The starting design was a nanobody modelled against the helices of a Streptomyces antibiotic biosynthesis monooxygenase, lying across them with its three CDR loops and part of its framework.

Target sequence: MKVRDGCAEAFERTWRDAAAMTSDYPGALAQTMLRSPDDPLRYTITADWDSRENLAKYQLSEDRKALSATLDQLRESATKSLLDVVAHIGSSTASTTKGTVGT

Starting nanobody: QVQLVETGGGSVQAGDSLTLSCAASERISSFRIMGWYRQVPGKEREPVAALISGGEHINYADSVEGRFTISRDNAKNTMYLRMSSLKPEDTAVYYCAALARGSDGRLRLYWGQGTQVTVSS

Computed backbone of the complex, before any changes:
Amino acid sequence: MKVRDGCAEAFERTWRDAAAMTSDYPGALAQTMLRSPDDPLRYTITADWDSRENLAKYQLSEDRKALSATLDQLRESATKSLLDVVAHIGSSTASTTKGTVGT
Amino acid sequence: QVQLVETGGGSVQAGDSLTLSCAASERISSFRIMGWYRQVPGKEREPVAALISGGEHINYADSVEGRFTISRDNAKNTMYLRMSSLKPEDTAVYYCAALARGSDGRLRLYWGQGTQVTVSS
Repeated sequence: MKVRDGCAEAFERTWRDAAAMTSDYPGALAQTMLRSPDDPLRYTITADWDSRENLAKYQLSEDRKALSATLDQLRESATKSLLDVVAHIGSSTASTTKGTVGT
Repeated sequence: QVQLVETGGGSVQAGDSLTLSCAASERISSFRIMGWYRQVPGKEREPVAALISGGEHINYADSVEGRFTISRDNAKNTMYLRMSSLKPEDTAVYYCAALARGSDGRLRLYWGQGTQVTVSS
């Protein structure tokens, strides 16, 4: 994911506010924002969900769509992928689904 | 529960100006995100202008930048959208929205009922 030049601070703050809303949705387990040490405008976001069903319900919500559209105005590009957790070492053994927005 | 009420919509001609108001039932200075979205029938709501980071940053959709101005008056608990040089493409229902905590303590995105703006050529 590539953030627009001059928008990094606004993007991080807006994402934090949106993520705080997301954390109250059923099935949301964790969200992480990462920034490339080599490119200060390149971010990776991970989101852990307890099931594909709860992720899908969240993705259809009008609130999520509206906040995502606002974030899109602060970035040039994003890609998404859906991943199943195959292994998680040193923590919980629960099965999870991740949504990722990155470059 | 946060309540938002839009006023100021109407029918105007291309090139005209119009100012929308959004009155809030709670202090808008505490809202994390507050702004305007618009919707054309058959399409998703799209962002128009937003006060982000508690009002420290303003963002506009590319299609309205330079023509629309978002502002707020914390003493009146009101947010404004001043729209100038209106085009037929600006015809939509305009909604104000705010990210705020409800009575259950959860952050929610609150919406007004919407106000129609119609721009004739």

The structures and outcomes described here were all computed, and none was checked by experiment. Numbering runs sequentially along each chain and follows no antibody scheme. Swapped residues are always the nanobody's, and their contact partners the target's.

In CDR1, Arg32 formed a salt bridge with the target's Asp17. CDR2 faced the target's Ala10, Arg13 and Gln73, while leucines in CDR3 covered its Ala20, Met21 and Leu67. Framework residues Tyr37, Pro47 and Trp111 lay along the target helix carrying Ala66 and Thr70.

Introducing His57 to Phe, Leu107 to Tyr and Leu109 to Phe was predicted to raise binding. In CDR2, Phe57 kept the histidine's contact with Ala10 and added Glu9. In CDR3, Tyr107 stayed on Ala20 and Met21, while Phe109 extended from Asp63 and Leu67 to Met21 and Ala66, with a backbone hydrogen bond to Asp63. Broader rings probably covered these largely nonpolar patches better, though no swap was isolated. All three were carried forward.

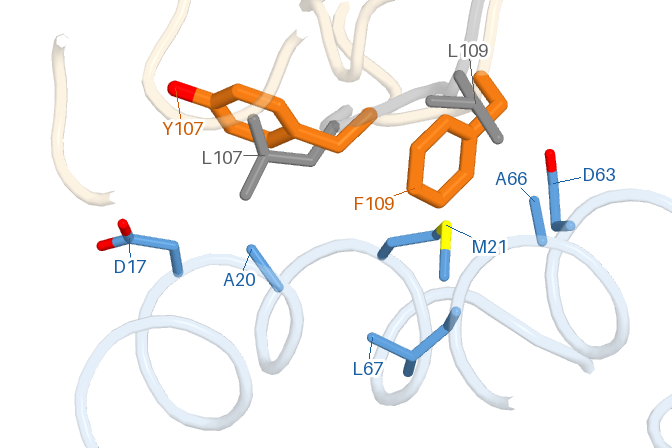
Leu109 to Phe and Leu107 to Tyr beside the target's Ala20, Met21, Asp63 and Leu67, with old side chains gray, new ones orange and target residues blue. Throughout, dashed lines are the polar contacts of just the one model drawn; the description keeps to bonds found in a majority of the models.

The variant with Ile52 to Leu and Asn59 to Leu, both in CDR2, was predicted to be strongly affinity-enhancing. Position 52 moved from Thr14 to Leu74, and Leu59 rested on Gln73 as well as Leu74. Replacing a polar amide and gathering leucines around a target leucine plausibly made a better hydrophobic patch. This became the best design so far.

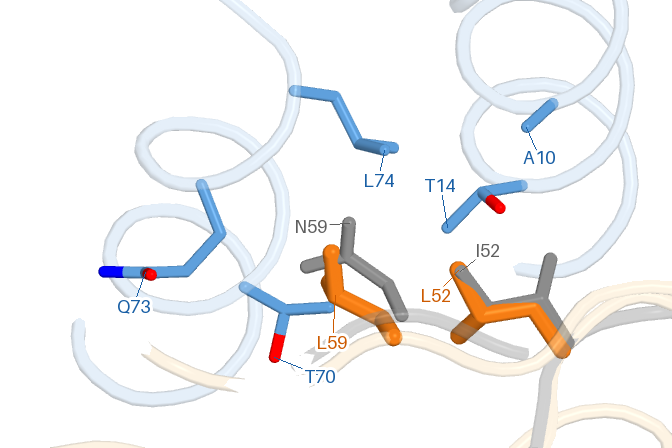
Ile52 to Leu and Asn59 to Leu near the target's Thr14, Gln73 and Leu74.

The computed effect of Ser53 to Leu with Arg108 to Leu was strongly negative. Leu53 in CDR2 spread from Arg13 onto Ala10 and Thr14, but the nanobody's Phe57 lost Glu9 and its Ile33 lost Asp17. Position 108 in CDR3 was marginal to the interface either way. Bulk at 53 may have displaced its neighbours, and the pair was dropped.

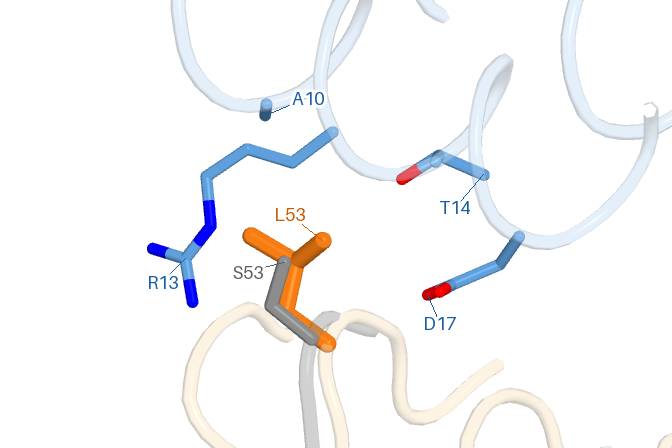
Ser53 to Leu among the target's Ala10, Arg13, Thr14 and Asp17.

In the variant with Ser53 to Asp and Phe57 to Trp, the modelled interaction was greatly weakened. Asp53 gained a salt bridge with Arg13 but also sat near the negative Asp17, which may have cancelled the benefit. Trp57 added Arg13 to the contacts with Glu9 and Ala10. Neither swap was kept.

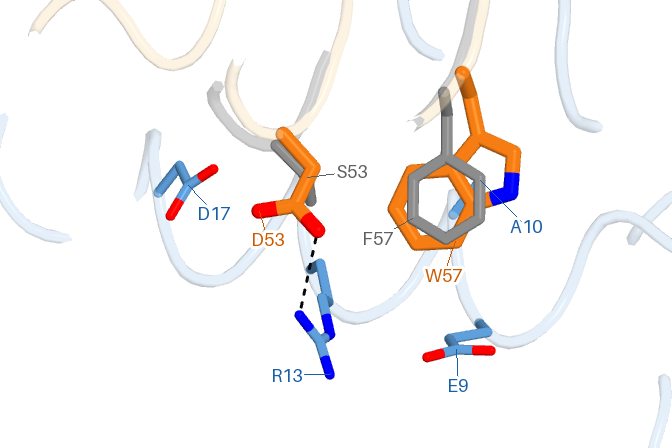
Phe57 to Trp and Ser53 to Asp by the target's Glu9, Ala10, Arg13 and Asp17.

The form with Tyr107 to Trp and Phe109 to Ile was predicted to perform worse than the best design so far. Trp107 still covered Ala20 and Met21 but lacked the backbone hydrogen bond to Asp24 that Tyr107 had by then acquired. Ile109 gave up Ala66 and the backbone bond to Asp63, suggesting that a branched side chain filled this site less well than a ring. Both were discarded.

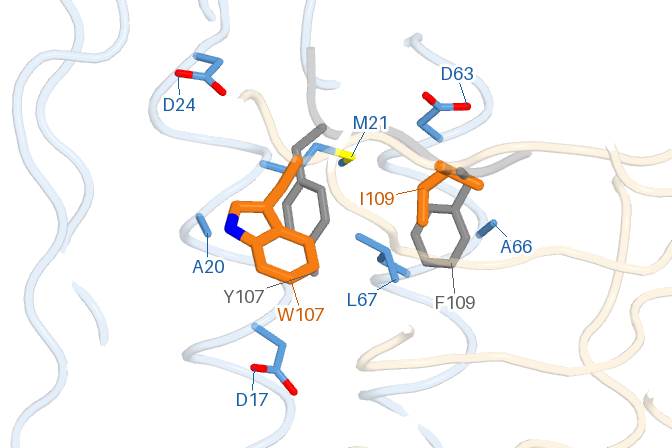
Phe109 to Ile and Tyr107 to Trp near the target's Ala20, Met21, Asp24, Asp63 and Ala66.

Introducing Arg32 to Met and Ile33 to Tyr in CDR1 was expected to lower binding sharply. Met32 stayed against Asp17 without the salt bridge. Tyr33 left Thr14 and Asp17 to hydrogen-bond with Thr70, perhaps because the ring did not fit where isoleucine had been. The swaps were not retained, and their separate costs were unknown.

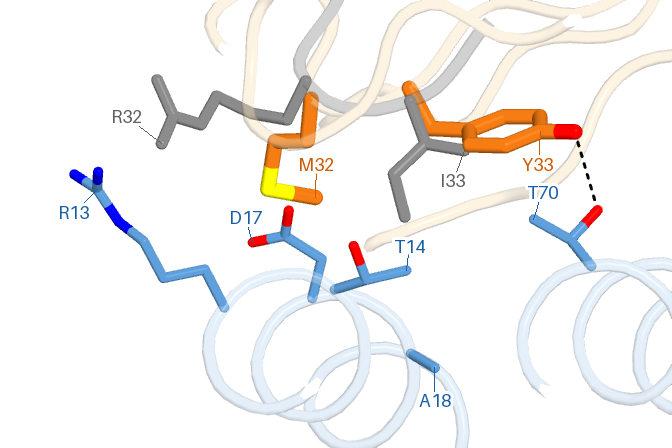
Ile33 to Tyr and Arg32 to Met with the target's Thr14, Asp17 and Thr70.

The variant with Leu99 to Arg and Tyr107 to Phe was computed to be strongly affinity-lowering. Both CDR3 positions kept Met21, but Arg99 lost Ala18, and Phe107 lost Ala20 and the backbone bond to Asp24. A charged group was probably ill suited to the nonpolar surface that Leu99 had covered. The pair was set aside.

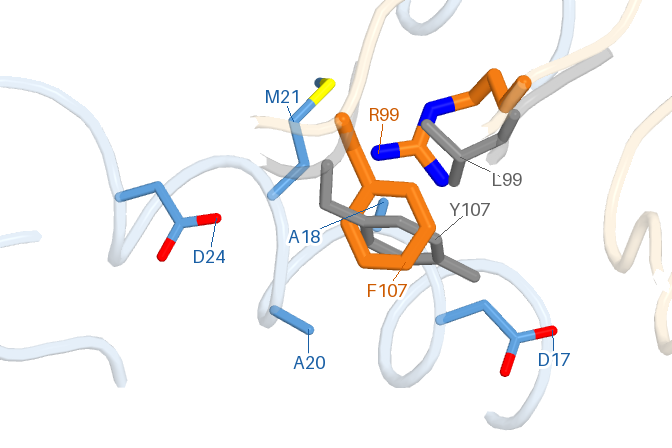
Tyr107 to Phe and Leu99 to Arg beside the target's Ala18, Ala20, Met21 and Asp24.

The predicted effect of Phe57 to Met with Gly105 to Leu was strongly negative. Met57 still met Glu9 and Ala10, and position 105 in CDR3 only grazed Asp24, as before. These contacts did not explain the drop, although losing a flat ring or a flexible glycine could have mattered. Neither swap was adopted.

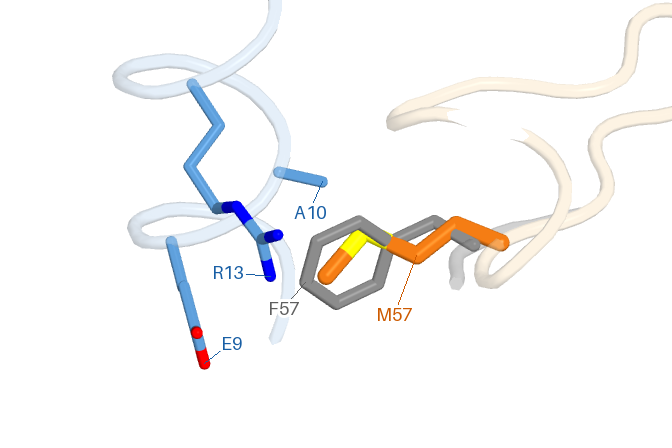
Phe57 to Met next to the target's Glu9, Ala10 and Arg13.

In the variant with Leu52 to Gln, Gly105 to Ala and Arg108 to Phe, the predicted interaction was greatly weakened. The nanobody could not be placed reliably, so there were no new contacts to read. Of the three positions only 52 had been firmly engaged, against Leu74, making the polar glutamine a reasonable suspect. The variant was dropped.

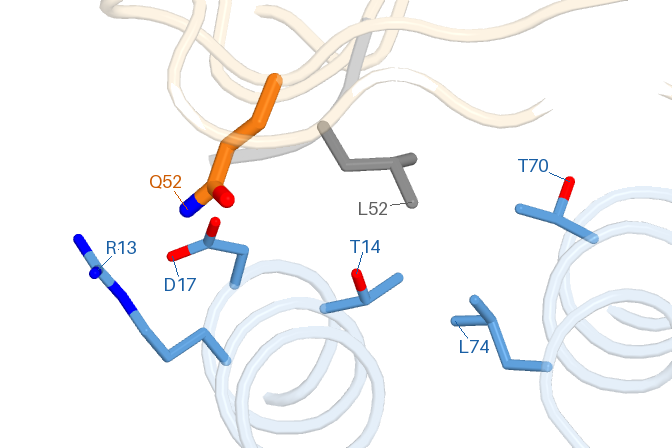
Leu52 to Gln, laid onto the earlier design's pose, near the target's Thr14, Thr70 and Leu74.

Against the target, the form with Ile33 to Gln, Phe57 to Tyr and Phe109 to His was computed to perform on a par with the best design so far. Gln33 gave up Thr14 but hydrogen-bonded to Asp17, whose salt bridge with the nanobody's Arg32 disappeared. Tyr57 added Arg13, and His109 traded Leu67 for another hydrogen bond to Asp63. Gains and losses seemed to balance, with rings preserved at 57 and 109. The swaps were not carried forward.

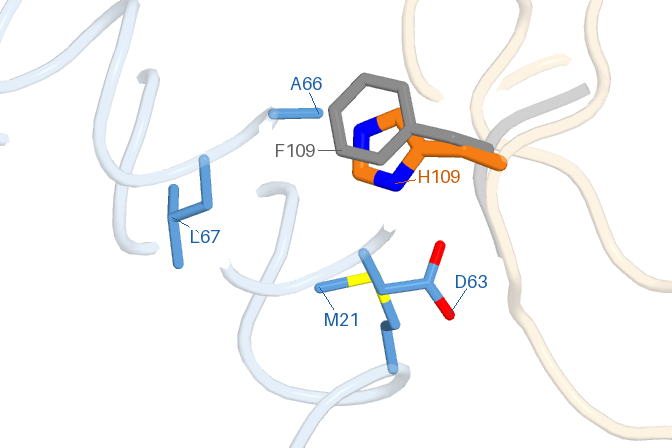
Phe109 to His among the target's Met21, Asp63, Ala66 and Leu67.

Introducing Leu59 to Trp, Leu99 to Tyr and Tyr107 to Asp was predicted to lower binding severely. No dependable binding arrangement emerged. Large rings at two leucine sites may have caused crowding, and Asp107 would have put negative charge by Ala20, Met21 and the acidic Asp24. All three were discarded.

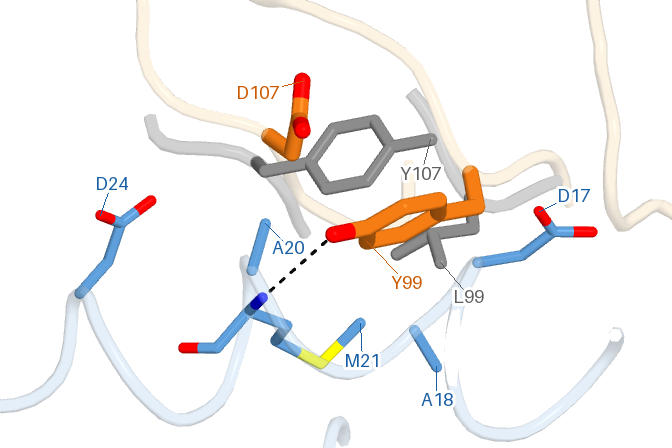
Leu99 to Tyr and Tyr107 to Asp with the target's Ala18, Ala20, Met21 and Asp24.

The variant with Leu52 to Phe and Leu99 to Ile was also predicted to be strongly affinity-lowering. Phe52 left Leu74 for Thr14, which the nanobody's Ile33 no longer touched, while Ile99 retained Ala18 and Met21. The clearer disturbance was thus at 52, though the branching of Ile99 may have contributed. Both leucines stayed.

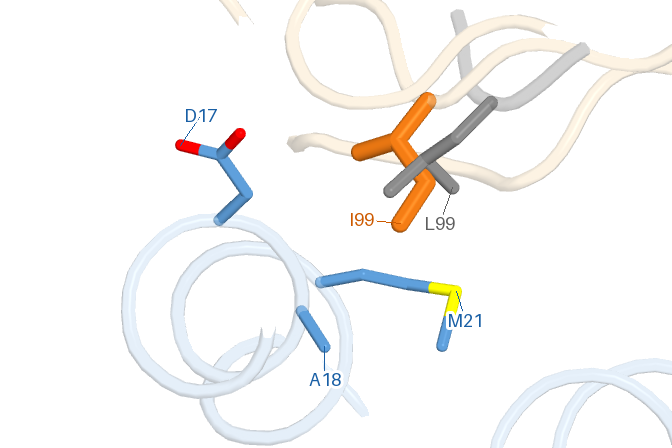
Leu99 to Ile beside the target's Asp17, Ala18 and Met21.

The modelled effect of Glu56 to Tyr with Leu99 to Met was negative. In CDR2, Tyr56 only brushed Glu9 and Arg13, where glutamate had formed a salt bridge with Arg13. Met99 kept Ala18 and Met21 and added Asp17, so the missing charge pair seemed the likelier cause. Neither was kept.

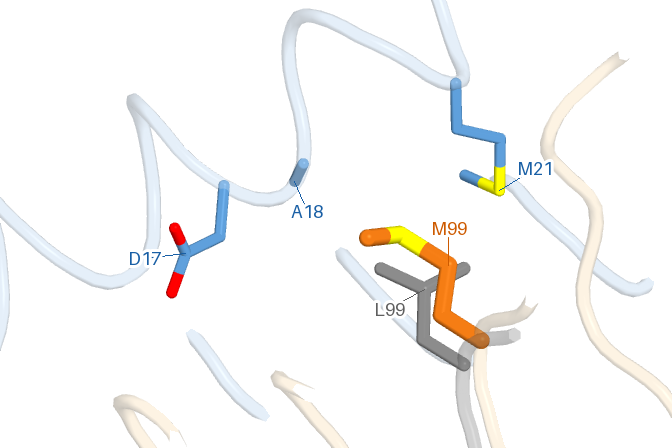
Leu99 to Met against the target's Asp17, Ala18 and Met21.

In the variant with Ser53 to Lys, Leu59 to Ile and Arg101 to Lys, the computed interaction was weakened. Lys53 made only glancing contact with Arg13 and Asp17, and its length and positive charge may have been awkward beside the arginine. Ile59 preserved the contacts with Gln73 and Leu74, while position 101 in CDR3 went from slight contact to none that persisted. The swaps were dropped.

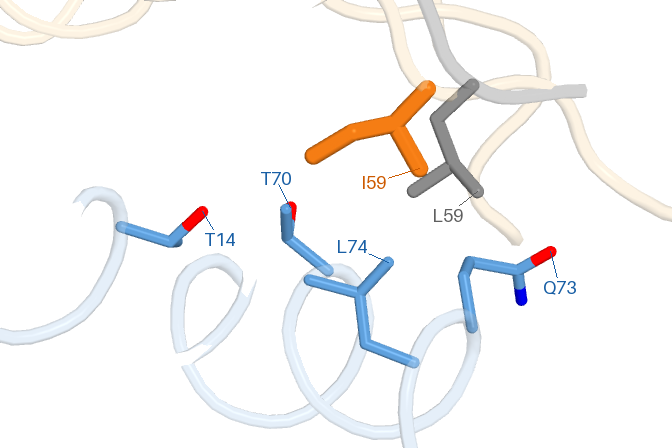
Leu59 to Ile near the target's Thr70, Gln73 and Leu74.

The form with Leu52 to Ala and Tyr107 to Phe was expected to perform far worse than the best design so far. Ala52 lost Leu74 and scarcely reached Thr14, presumably being too short. Phe107 held Ala20 and Met21 but again lacked the backbone bond to Asp24. Since Phe107 was never tried alone, the value of the tyrosine's hydroxyl remained uncertain. The pair was not adopted.

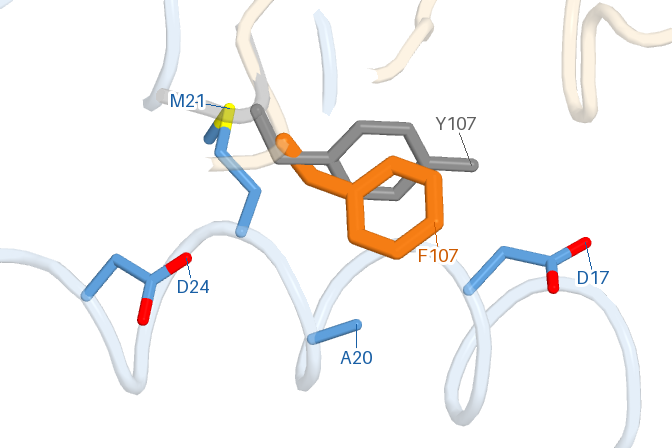
Tyr107 to Phe by the target's Ala20, Met21 and Asp24.

Introducing Arg32 to Leu and Ser53 to Gly was predicted to raise binding. Leu32 lay against Asp17 with no salt bridge, so that charge pair was evidently dispensable in this setting. Gly53 replaced the serine's packing on Arg13 with a backbone hydrogen bond. Removing the side chain may have let the loop settle closer, which fitted the poor showing of variants with Leu, Asp or Lys there. Although the nanobody's Ile33 lost Thr14 and Asp17 and its Leu59 lost Leu74, this became the best design so far.

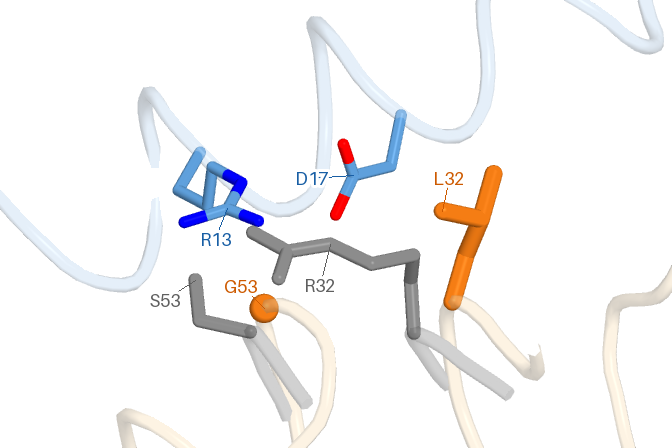
Ser53 to Gly and Arg32 to Leu beside the target's Arg13 and Asp17.

The variant with Phe57 to Pro and Phe109 to Leu was computed to be strongly affinity-lowering. Its position on the target could not be resolved. It removed the ring covering Glu9, Ala10 and Arg13 as well as the ring spanning Met21, Asp63, Ala66 and Leu67, and proline may also have distorted CDR2. Both phenylalanines stayed.

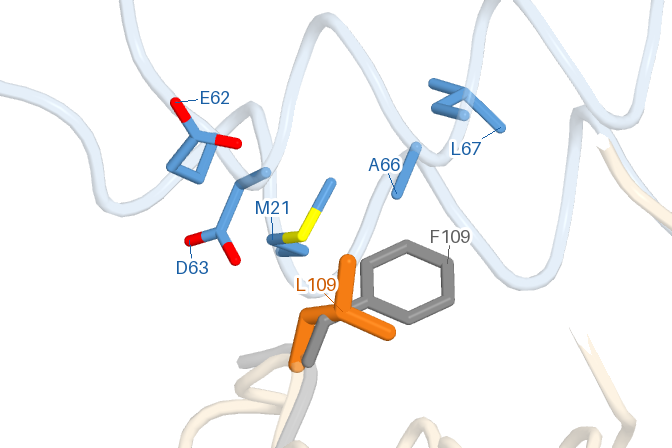
Phe109 to Leu, laid onto the earlier design's pose, near the target's Met21, Asp63, Ala66 and Leu67.

The predicted effect of Leu52 to Ile with Phe57 to Tyr was strongly negative. Leu52 had by now only light contact with Thr14, Thr70 and Leu74, whereas Ile52 settled on Ala10. Tyr57 kept the phenylalanine's partners and added a hydrogen bond to Glu9, so the contacts did not account for the loss. Tyr57 had been part of a neutral variant earlier, which pointed tentatively to position 52. Neither swap was kept.

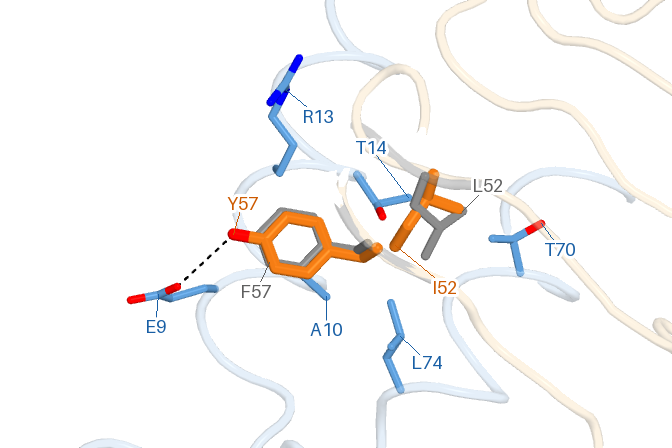
Phe57 to Tyr and Leu52 to Ile with the target's Glu9, Ala10, Arg13, Thr14 and Leu74.

The best design overall carried Leu32, Leu52, Gly53, Phe57, Leu59, Tyr107 and Phe109. It was predicted to bind far better than the start, with a confidently modelled interface.

Final nanobody: QVQLVETGGGSVQAGDSLTLSCAASERISSFLIMGWYRQVPGKEREPVAALLGGGEFILYADSVEGRFTISRDNAKNTMYLRMSSLKPEDTAVYYCAALARGSDGRYRFYWGQGTQVTVSS

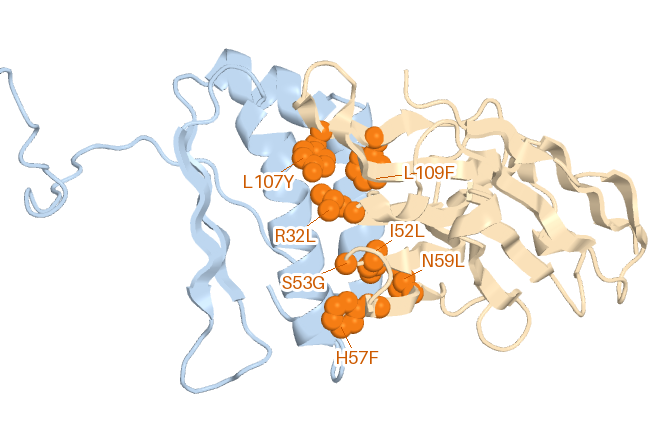
The whole final complex, with the target pale blue, the nanobody pale orange and side chains that differ from the start as orange spheres.

For this target, the predictions favored broad nonpolar coverage with a few polar anchors, although every swap was judged in combination with others. In CDR3, they favored a ring at 109, preferably Phe, between the target's Met21 and its Asp63 to Leu67 stretch, with Tyr107 over Ala20 and Met21 and Leu99 against Met21. In CDR2, they favored Phe57 across the target's Glu9, Ala10 and Arg13, Gly53 and the acidic Glu56 engaging Arg13, and leucines at 52 and 59 toward Gln73 and Leu74. Leu32 sufficed opposite the target's Asp17. The unchanged framework supplied the rest, with Tyr37, Pro47 and Trp111 along the target's Ala66 to Gln73 stretch and the nanobody's Asp62 paired with the target's Arg4.

The predictions argued against replacing Leu52, enlarging position 53, removing the rings at 57 and 109, or putting charge at 99 or 107. An added salt bridge or hydrogen bond was not by itself a sign of better predicted binding.